# Mutating a nanobody against a Pseudomonas helix-turn-helix transcriptional regulator

Target sequence: MPTIAVRLKIERKRLELTQAEMAERCGISREIWCRYEQGKGLPGSEVLQAFLKAGGNVHFVLSGESPAEETLLIERFRACPKVLQDAILRALKTEH

Starting nanobody, numbered sequentially along the chain: QVQLQESGGGLVQAGGSLRLSCAASGSTDGIVRMGWYRQAPGKEREQVAGIKFDGTTYYADSVKGRFTISRDNDTVYLQMNSLKPEDTAVYYCAAVDVDYGDDDSRTEYWGQGTQVTVSS

Predicted starting complex, target first:
Amino acid sequence: MPTIAVRLKIERKRLELTQAEMAERCGISREIWCRYEQGKGLPGSEVLQAFLKAGGNVHFVLSGESPAEETLLIERFRACPKVLQDAILRALKTEH
Amino acid sequence: QVQLQESGGGLVQAGGSLRLSCAASGSTDGIVRMGWYRQAPGKEREQVAGIKFDGTTYYADSVKGRFTISRDNDTVYLQMNSLKPEDTAVYYCAAVDVDYGDDDSRTEYWGQGTQVTVSS
């Protein structure tokens, strides 16, 4: 069964960060983050809030739910300039 | 700590197909993306295609619709269809690793390259 520790590592790798870089963004030491990825502790709410701000998908980490196609769509949409985002939203409404 | 072994290059007629393979071995747990670059004589190396850990793909405009990158565990493939003489180059496999060494450093690994030659 995939654990929170495994999903934390999955998300760090998706963000293409080292453990040191992820830890810095979360305001903790690399050693503490490494323990979370080994299942030797659980991040508290302050760490998870920082993880979210760094681009981590907290919903996926806590629940294991992350349909790949929907996640990719959301990430690509968020990376678009606002003008393109608005155009996409208008296009999705056109057929309804 | 990661070794990349390319295979599948060769000589092919225009319009033909080739499939390149790149097997990663060693300490591969930290690899976050892999991809293919190419370098033609007198030109700069350019990224042709890439695939991230989560399956997200990238293609250069010059190969979209003709090339397909895929991954099976630690092996990445580049299916090259409808080859053109301008696709002639040395093709390199590359990988980005974020867990390199004891200090969890970022590094890039490269294969030695495989020649693809497309005759007109």
């Amino acid at each position: 069964m995939p654990t929170i520790a495994v999903r934390l590592k999955i998300e760090r790798k998706r963000l293409e960060l080292t453990q040191a870089e992820m830890a810095e963004r979360c305001g903790i030491s690399r050693e503490i983050w490494c323990r979370y990825e080994q299942g030797k502790g659980l991040p508290g709410s302050e760490v998870l809030q920082a993880f979210l701000k760094a681009g981590g998908n907290v919903h996926f980490v806590l629940s294991g739910e992350s349909p790949a196609e929907e996640t990719l769509l959301i990430e690509r949409f968020r990376a678009c300039p606002k003008v393109l985002q608005d155009a996409i939203l208008r296009a999705l409404k056109t057929e309804h | 700590q990661v070794q990349l072994q390319e295979s599948g290059g060769g000589l092919v007629q225009a319009g033909g197909s080739l499939r390149l393979s790149c097997a990663a071995s060693g300490s591969t747990d930290g690899i976050v993306r892999m991809g293919w670059y190419r370098q033609a004589p007198g030109k700069e190396r350019e990224q042709v295609a890439g695939i991230k850990f989560d399956g997200t793909t990238y293609y250069a405009d010059s190969v979209k619709g003709r090339f397909t990158i895929s991954r099976d565990n630690d092996t990445v493939y580049l299916q090259m269809n409808s080859l053109k003489p301008e696709d002639t180059a040395v093709y390199y496999c590359a990988a980005v690793d974020v867990d390199y060494g004891d200090d969890d450093s970022r590094t890039e690994y490269w294969g030695q390259g495989t020649q693809v030659t497309v005759s007109s």

All structures and outcomes described here come from computation, and none was measured in an experiment.

## Step 1: D54V

Asp54, in the nanobody's CDR2, sat near the like charge of the target's Glu75. Replacing it with valine was predicted to strengthen binding.

Val54 packed against target Arg14, although the nanobody's Val98 lost its contact with target Glu16. The mutation probably helped by trading repulsion for nonpolar contact, and this variant became the working design.

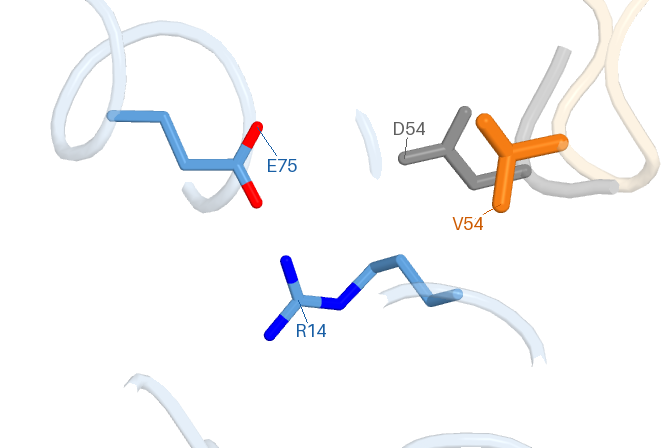
D54V near Arg14 and Glu75, with the old side chain in gray, the new one in orange and target residues in blue. Only one of the repeated predictions is pictured each time, with dashes for its possible hydrogen bonds; some don't hold up in repeat predictions, and the text doesn't count them.

## Step 2: V98I

Val98 in CDR3 rested against the target's loop residues Leu17 and Thr18. The isoleucine variant was a much poorer predicted binder.

It could not be placed reliably on the target and was dropped. The contacts do not explain why one extra carbon cost so much.

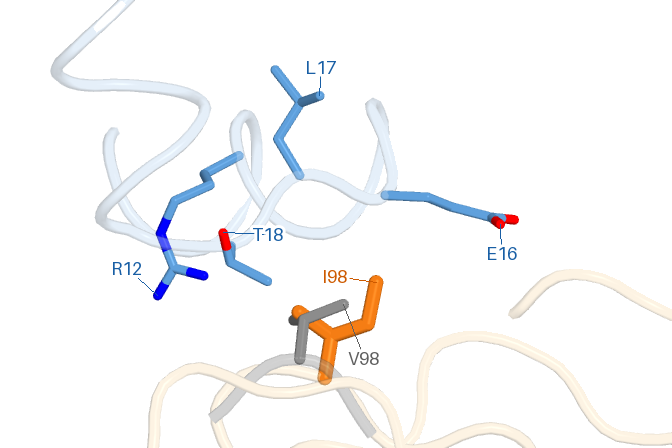
V98I with target Arg12, Glu16, Leu17 and Thr18.

## Step 3: D99E

Asp99 in CDR3 formed salt bridges with Lys9 and Arg12 on a target helix. With glutamate in its place, the modelled interface deteriorated sharply.

No dependable binding mode emerged, so aspartate stayed. Glutamate keeps the charge but is one methylene longer, which suggests that the placement of the carboxylate matters.

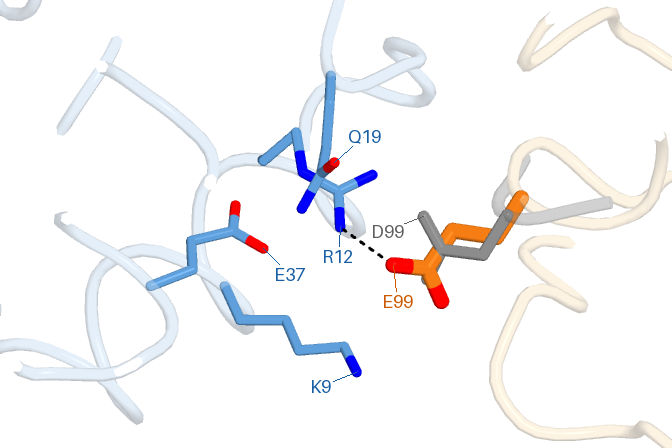
D99E with target Lys9, Arg12, Gln19 and Glu37.

## Step 4: R106L

Arg106 in CDR3 hydrogen-bonded to the backbone of target Glu16, lay against Thr18 and formed a salt bridge with Glu21. Changing it to leucine brought a large predicted loss.

The variant had no convincing fit and was set aside. Leucine can pack, but it offers neither a side-chain hydrogen bond nor a positive charge, a likely cause of the loss.

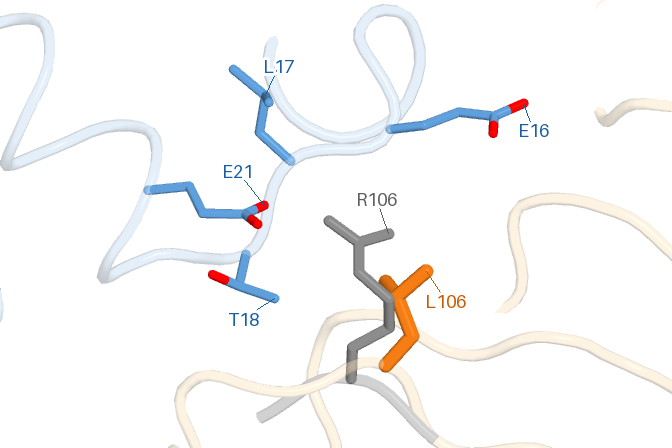
R106L with target Glu16, Leu17, Thr18 and Glu21.

## Step 5: V98I and D104Y

This step changed two CDR3 residues: Val98, which touched target Leu17 and Thr18, and Asp104, which touched Gln19. The double mutant was predicted to bind better and became the working design.

Ile98 now met target Lys13, Glu16 and Thr18, while Tyr104 lay against Gln19 and Cys34. The nanobody's Phe53 lost its contact with target Lys13. Because V98I alone had fared badly, the broad tyrosine ring is the likelier source of the gain, but D104Y was never tried alone and the two may cooperate.

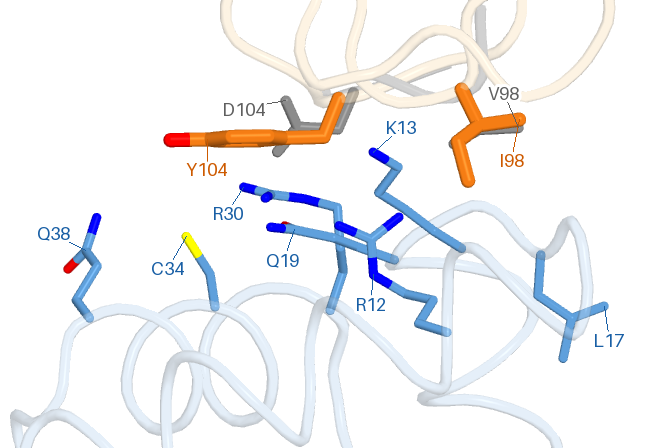
V98I and D104Y with target residues including Lys13, Leu17, Gln19 and Cys34.

## Step 6: D99S

Asp99, still paired with target Lys9 and Arg12, was changed to serine. This was predicted to weaken binding greatly.

The nanobody's position became uncertain, and the mutation was discarded. A short, neutral hydroxyl presumably cannot hold basic residues as a carboxylate does.

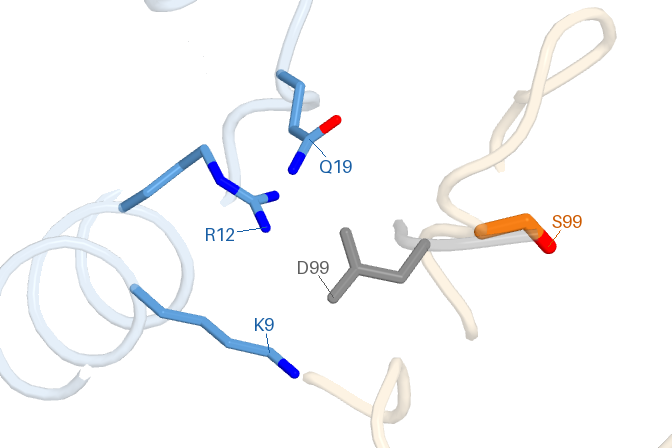
D99S with target Lys9, Arg12 and Gln19.

## Step 7: D29N and I98Y

Asp29 in CDR1 had a salt bridge to target Lys9 and a backbone hydrogen bond with Lys13, while Ile98 packed against Lys13, Glu16 and Thr18. Mutated together to asparagine and tyrosine, they gave a far poorer predicted binder.

No trustworthy complex was obtained, and neither mutation was kept. The lost charge, the bulky ring or both could be responsible.

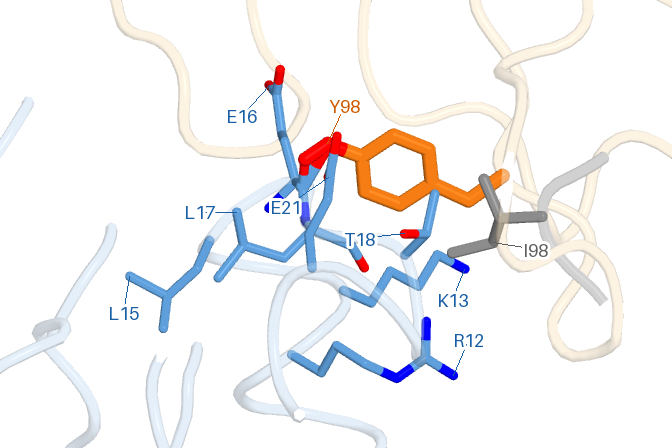
I98Y with target residues including Lys13, Glu16, Leu17 and Thr18.

## Step 8: D99Y

Tyrosine replaced Asp99, the partner of target Lys9 and Arg12. The variant was predicted to bind much worse.

Its placement was unreliable, and the working design stood. Aromatic rings can interact with cations, but this one apparently could not substitute for a compact acid.

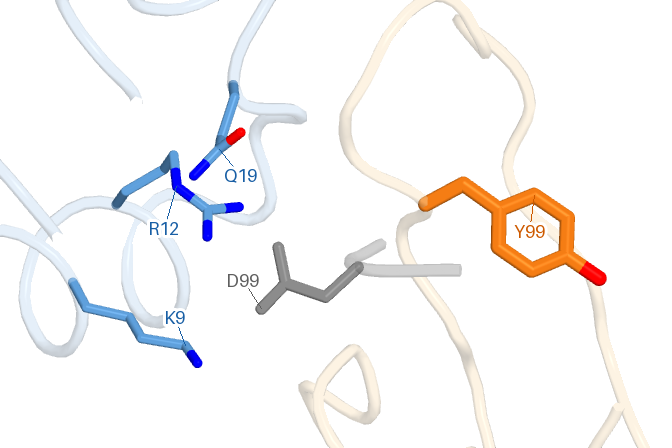
D99Y with target Lys9, Arg12 and Gln19.

## Step 9: D103R and R106S

In CDR3, Asp103 only grazed target Arg30, whereas Arg106 engaged Glu16, Thr18 and Glu21. Changing them to arginine and serine, respectively, produced a steep predicted loss.

Without a credible binding mode, the pair was dropped. Step 4 suggests that removing Arg106 could be enough, although a new positive charge near target Arg30 may also have hurt.

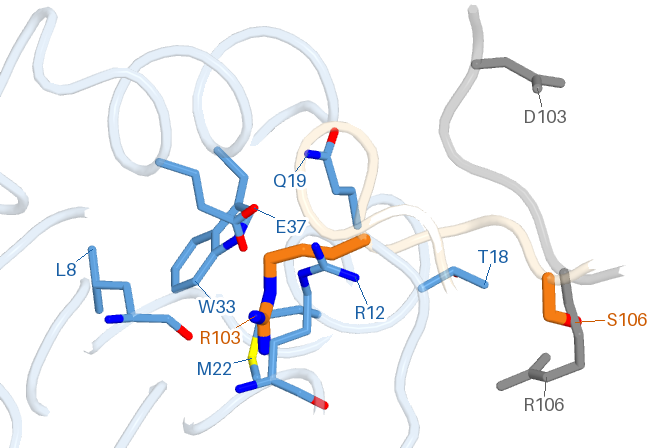
R106S and D103R laid onto the earlier design's pose, with target residues including Arg12, Thr18, Gln19 and Glu37.

## Step 10: D99S and S105T

Serine again replaced Asp99, the partner of target Lys9 and Arg12, while CDR3's Ser105, which brushed Thr18, became threonine. The modelled interface deteriorated severely.

The complex was poorly defined, and both mutations were left behind. D99S had done similar damage alone, so the result shows only that S105T did not rescue it.

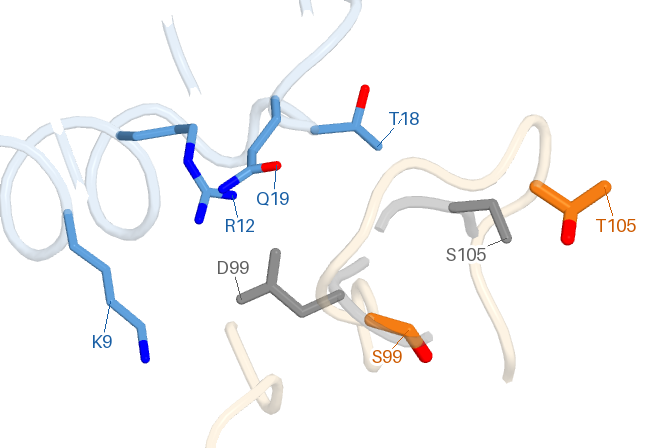
D99S and S105T with target Lys9, Arg12, Thr18 and Gln19.

## Step 11: K52R

Lys52 in CDR2 made only marginal contact with target Glu16. Arginine here yielded a large predicted gain, and the variant became the working design.

Arg52 formed a salt bridge with Glu16, probably because its longer side chain and broad guanidinium group reach the carboxylate more easily. Elsewhere in the nanobody, Phe53 regained target Lys13 and Tyr104 picked up Arg30, while Ile98 let go of Glu16.

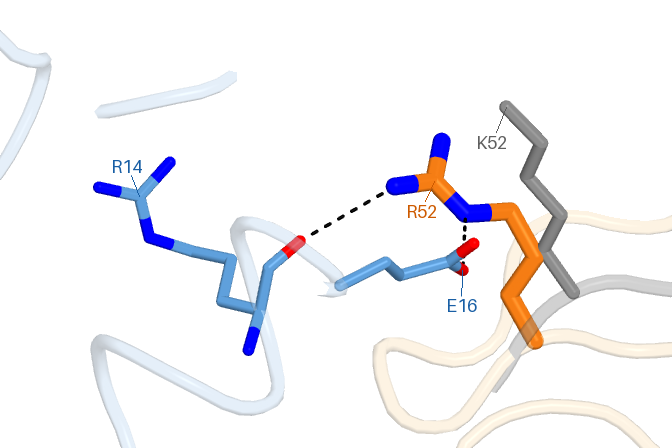
K52R with target Arg14 and Glu16.

## Step 12: R33N

Arg33 in CDR1 both packed against target Glu16 and formed a salt bridge with it. Asparagine was predicted to weaken binding, so arginine stayed.

Asn33 still hydrogen-bonded to Glu16, but a short neutral amide seems an incomplete substitute for a charge pair backed by packing.

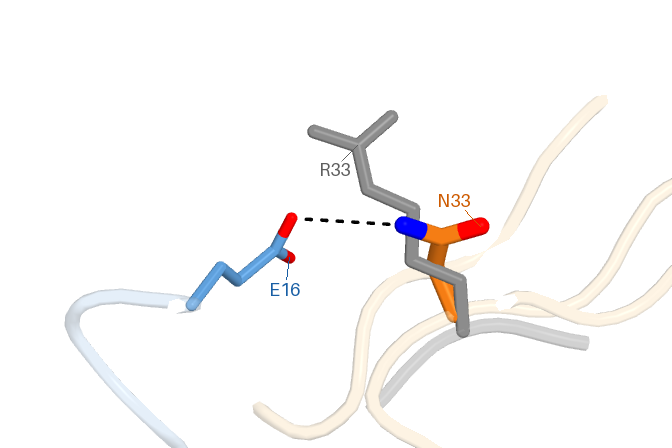
R33N with target Glu16.

## Step 13: D102Y and Y104L

Asp102 in CDR3 hardly contacted target Arg30, while Tyr104 spread across Gln19, Arg30 and Cys34. With tyrosine at 102 and leucine at 104, the nanobody was predicted to bind far worse, and the pair was not kept.

Tyr102 found no consistent partner and Leu104 retained only Gln19, although the nanobody's Ile98 recovered target Glu16. Reduced coverage at 104 is a plausible cause, but losing an acid near target Arg30 may also have contributed.

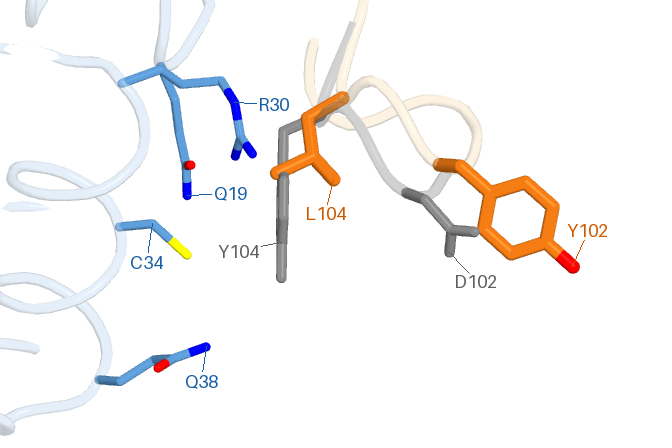
Y104L and D102Y with target Gln19, Arg30, Cys34 and Gln38.

## Step 14: R106V

Valine replaced Arg106, which linked target Glu16, Thr18 and Glu21. The result was a much poorer predicted binder.

It had no well-defined position on the target and was dropped. Like leucine and serine, valine lacks the reach and charge that this site appears to need.

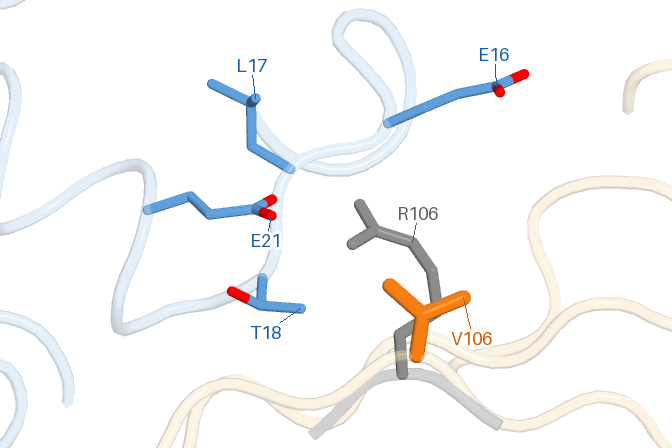
R106V laid onto the earlier design's pose, with target Glu16, Leu17, Thr18 and Glu21.

## Step 15: F53Q and Y104L

Phe53 in CDR2 leaned on target Lys13, and Tyr104 covered Gln19, Arg30 and Cys34. Exchanging them for glutamine and leucine was predicted to weaken binding substantially.

No reliable complex emerged, and both aromatics stayed. Y104L featured in this loss and in step 13, which casts suspicion on it, but it was never tried alone.

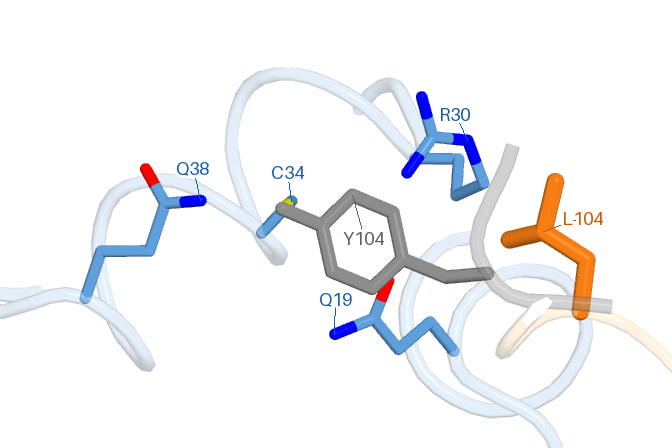
Y104L with target Gln19, Arg30, Cys34 and Gln38.

## Step 16: D99G

Glycine took the place of Asp99, the partner of target Lys9 and Arg12. A large predicted loss followed, and the working design stood.

Gly99 made no lasting contact, and the nanobody's Tyr104 slipped off target Gln19 and Cys34. Asp99 may therefore help position the rest of CDR3, although glycine's flexibility could also unsettle the loop.

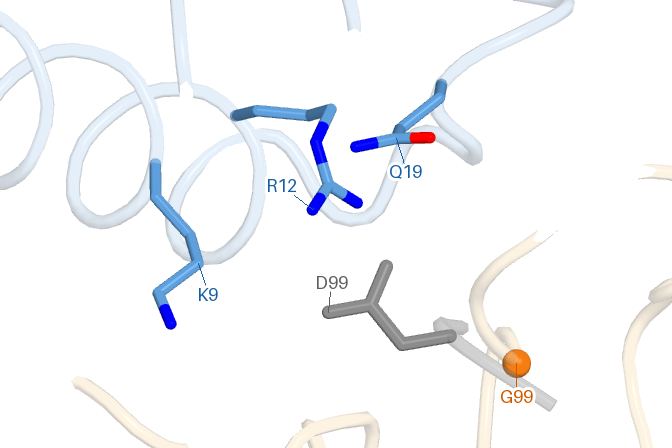
D99G with target Lys9, Arg12 and Gln19.

## What this target wants from a binder

The best design overall came from step 11 and carried K52R, D54V, V98I and D104Y. It was a far better predicted binder than the starting nanobody, with a confidently modelled interface.

Final sequence: QVQLQESGGGLVQAGGSLRLSCAASGSTDGIVRMGWYRQAPGKEREQVAGIRFVGTTYYADSVKGRFTISRDNDTVYLQMNSLKPEDTAVYYCAAVDIDYGDDYSRTEYWGQGTQVTVSS

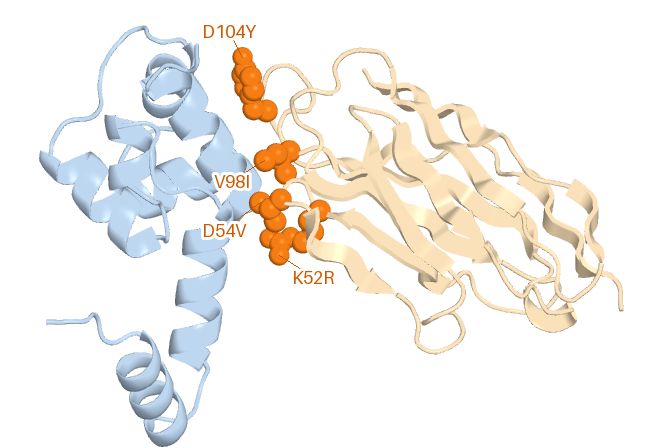
The whole final complex, with the target in pale blue, the nanobody in pale orange and side chains that differ from the start as orange spheres.

The predictions favor precisely placed charges. The target's Lys9 and Arg12 are best met by aspartate at nanobody position 99, where even glutamate fared badly, with Asp29 also pairing with Lys9. The target's acids favor arginines: Arg33 and Arg52 for the Glu16 side chain, and Arg106 for Glu21 and the Glu16 backbone.

Around these charges, the predictions favor nonpolar and aromatic packing. The nanobody's Val32 and Phe53 rest on target Lys13, Val54 on Arg14, and Tyr104 across Gln19, Arg30 and Cys34. Ile98 fits against target Lys13, Leu17 and Thr18, but was favored only when it arrived with Tyr104.

The predictions argue against placing an acid near target Glu75, replacing the nanobody's Asp99, or trading its Arg33 or Arg106 for shorter neutral residues. More tentatively, they also discourage shrinking the side chain at position 104.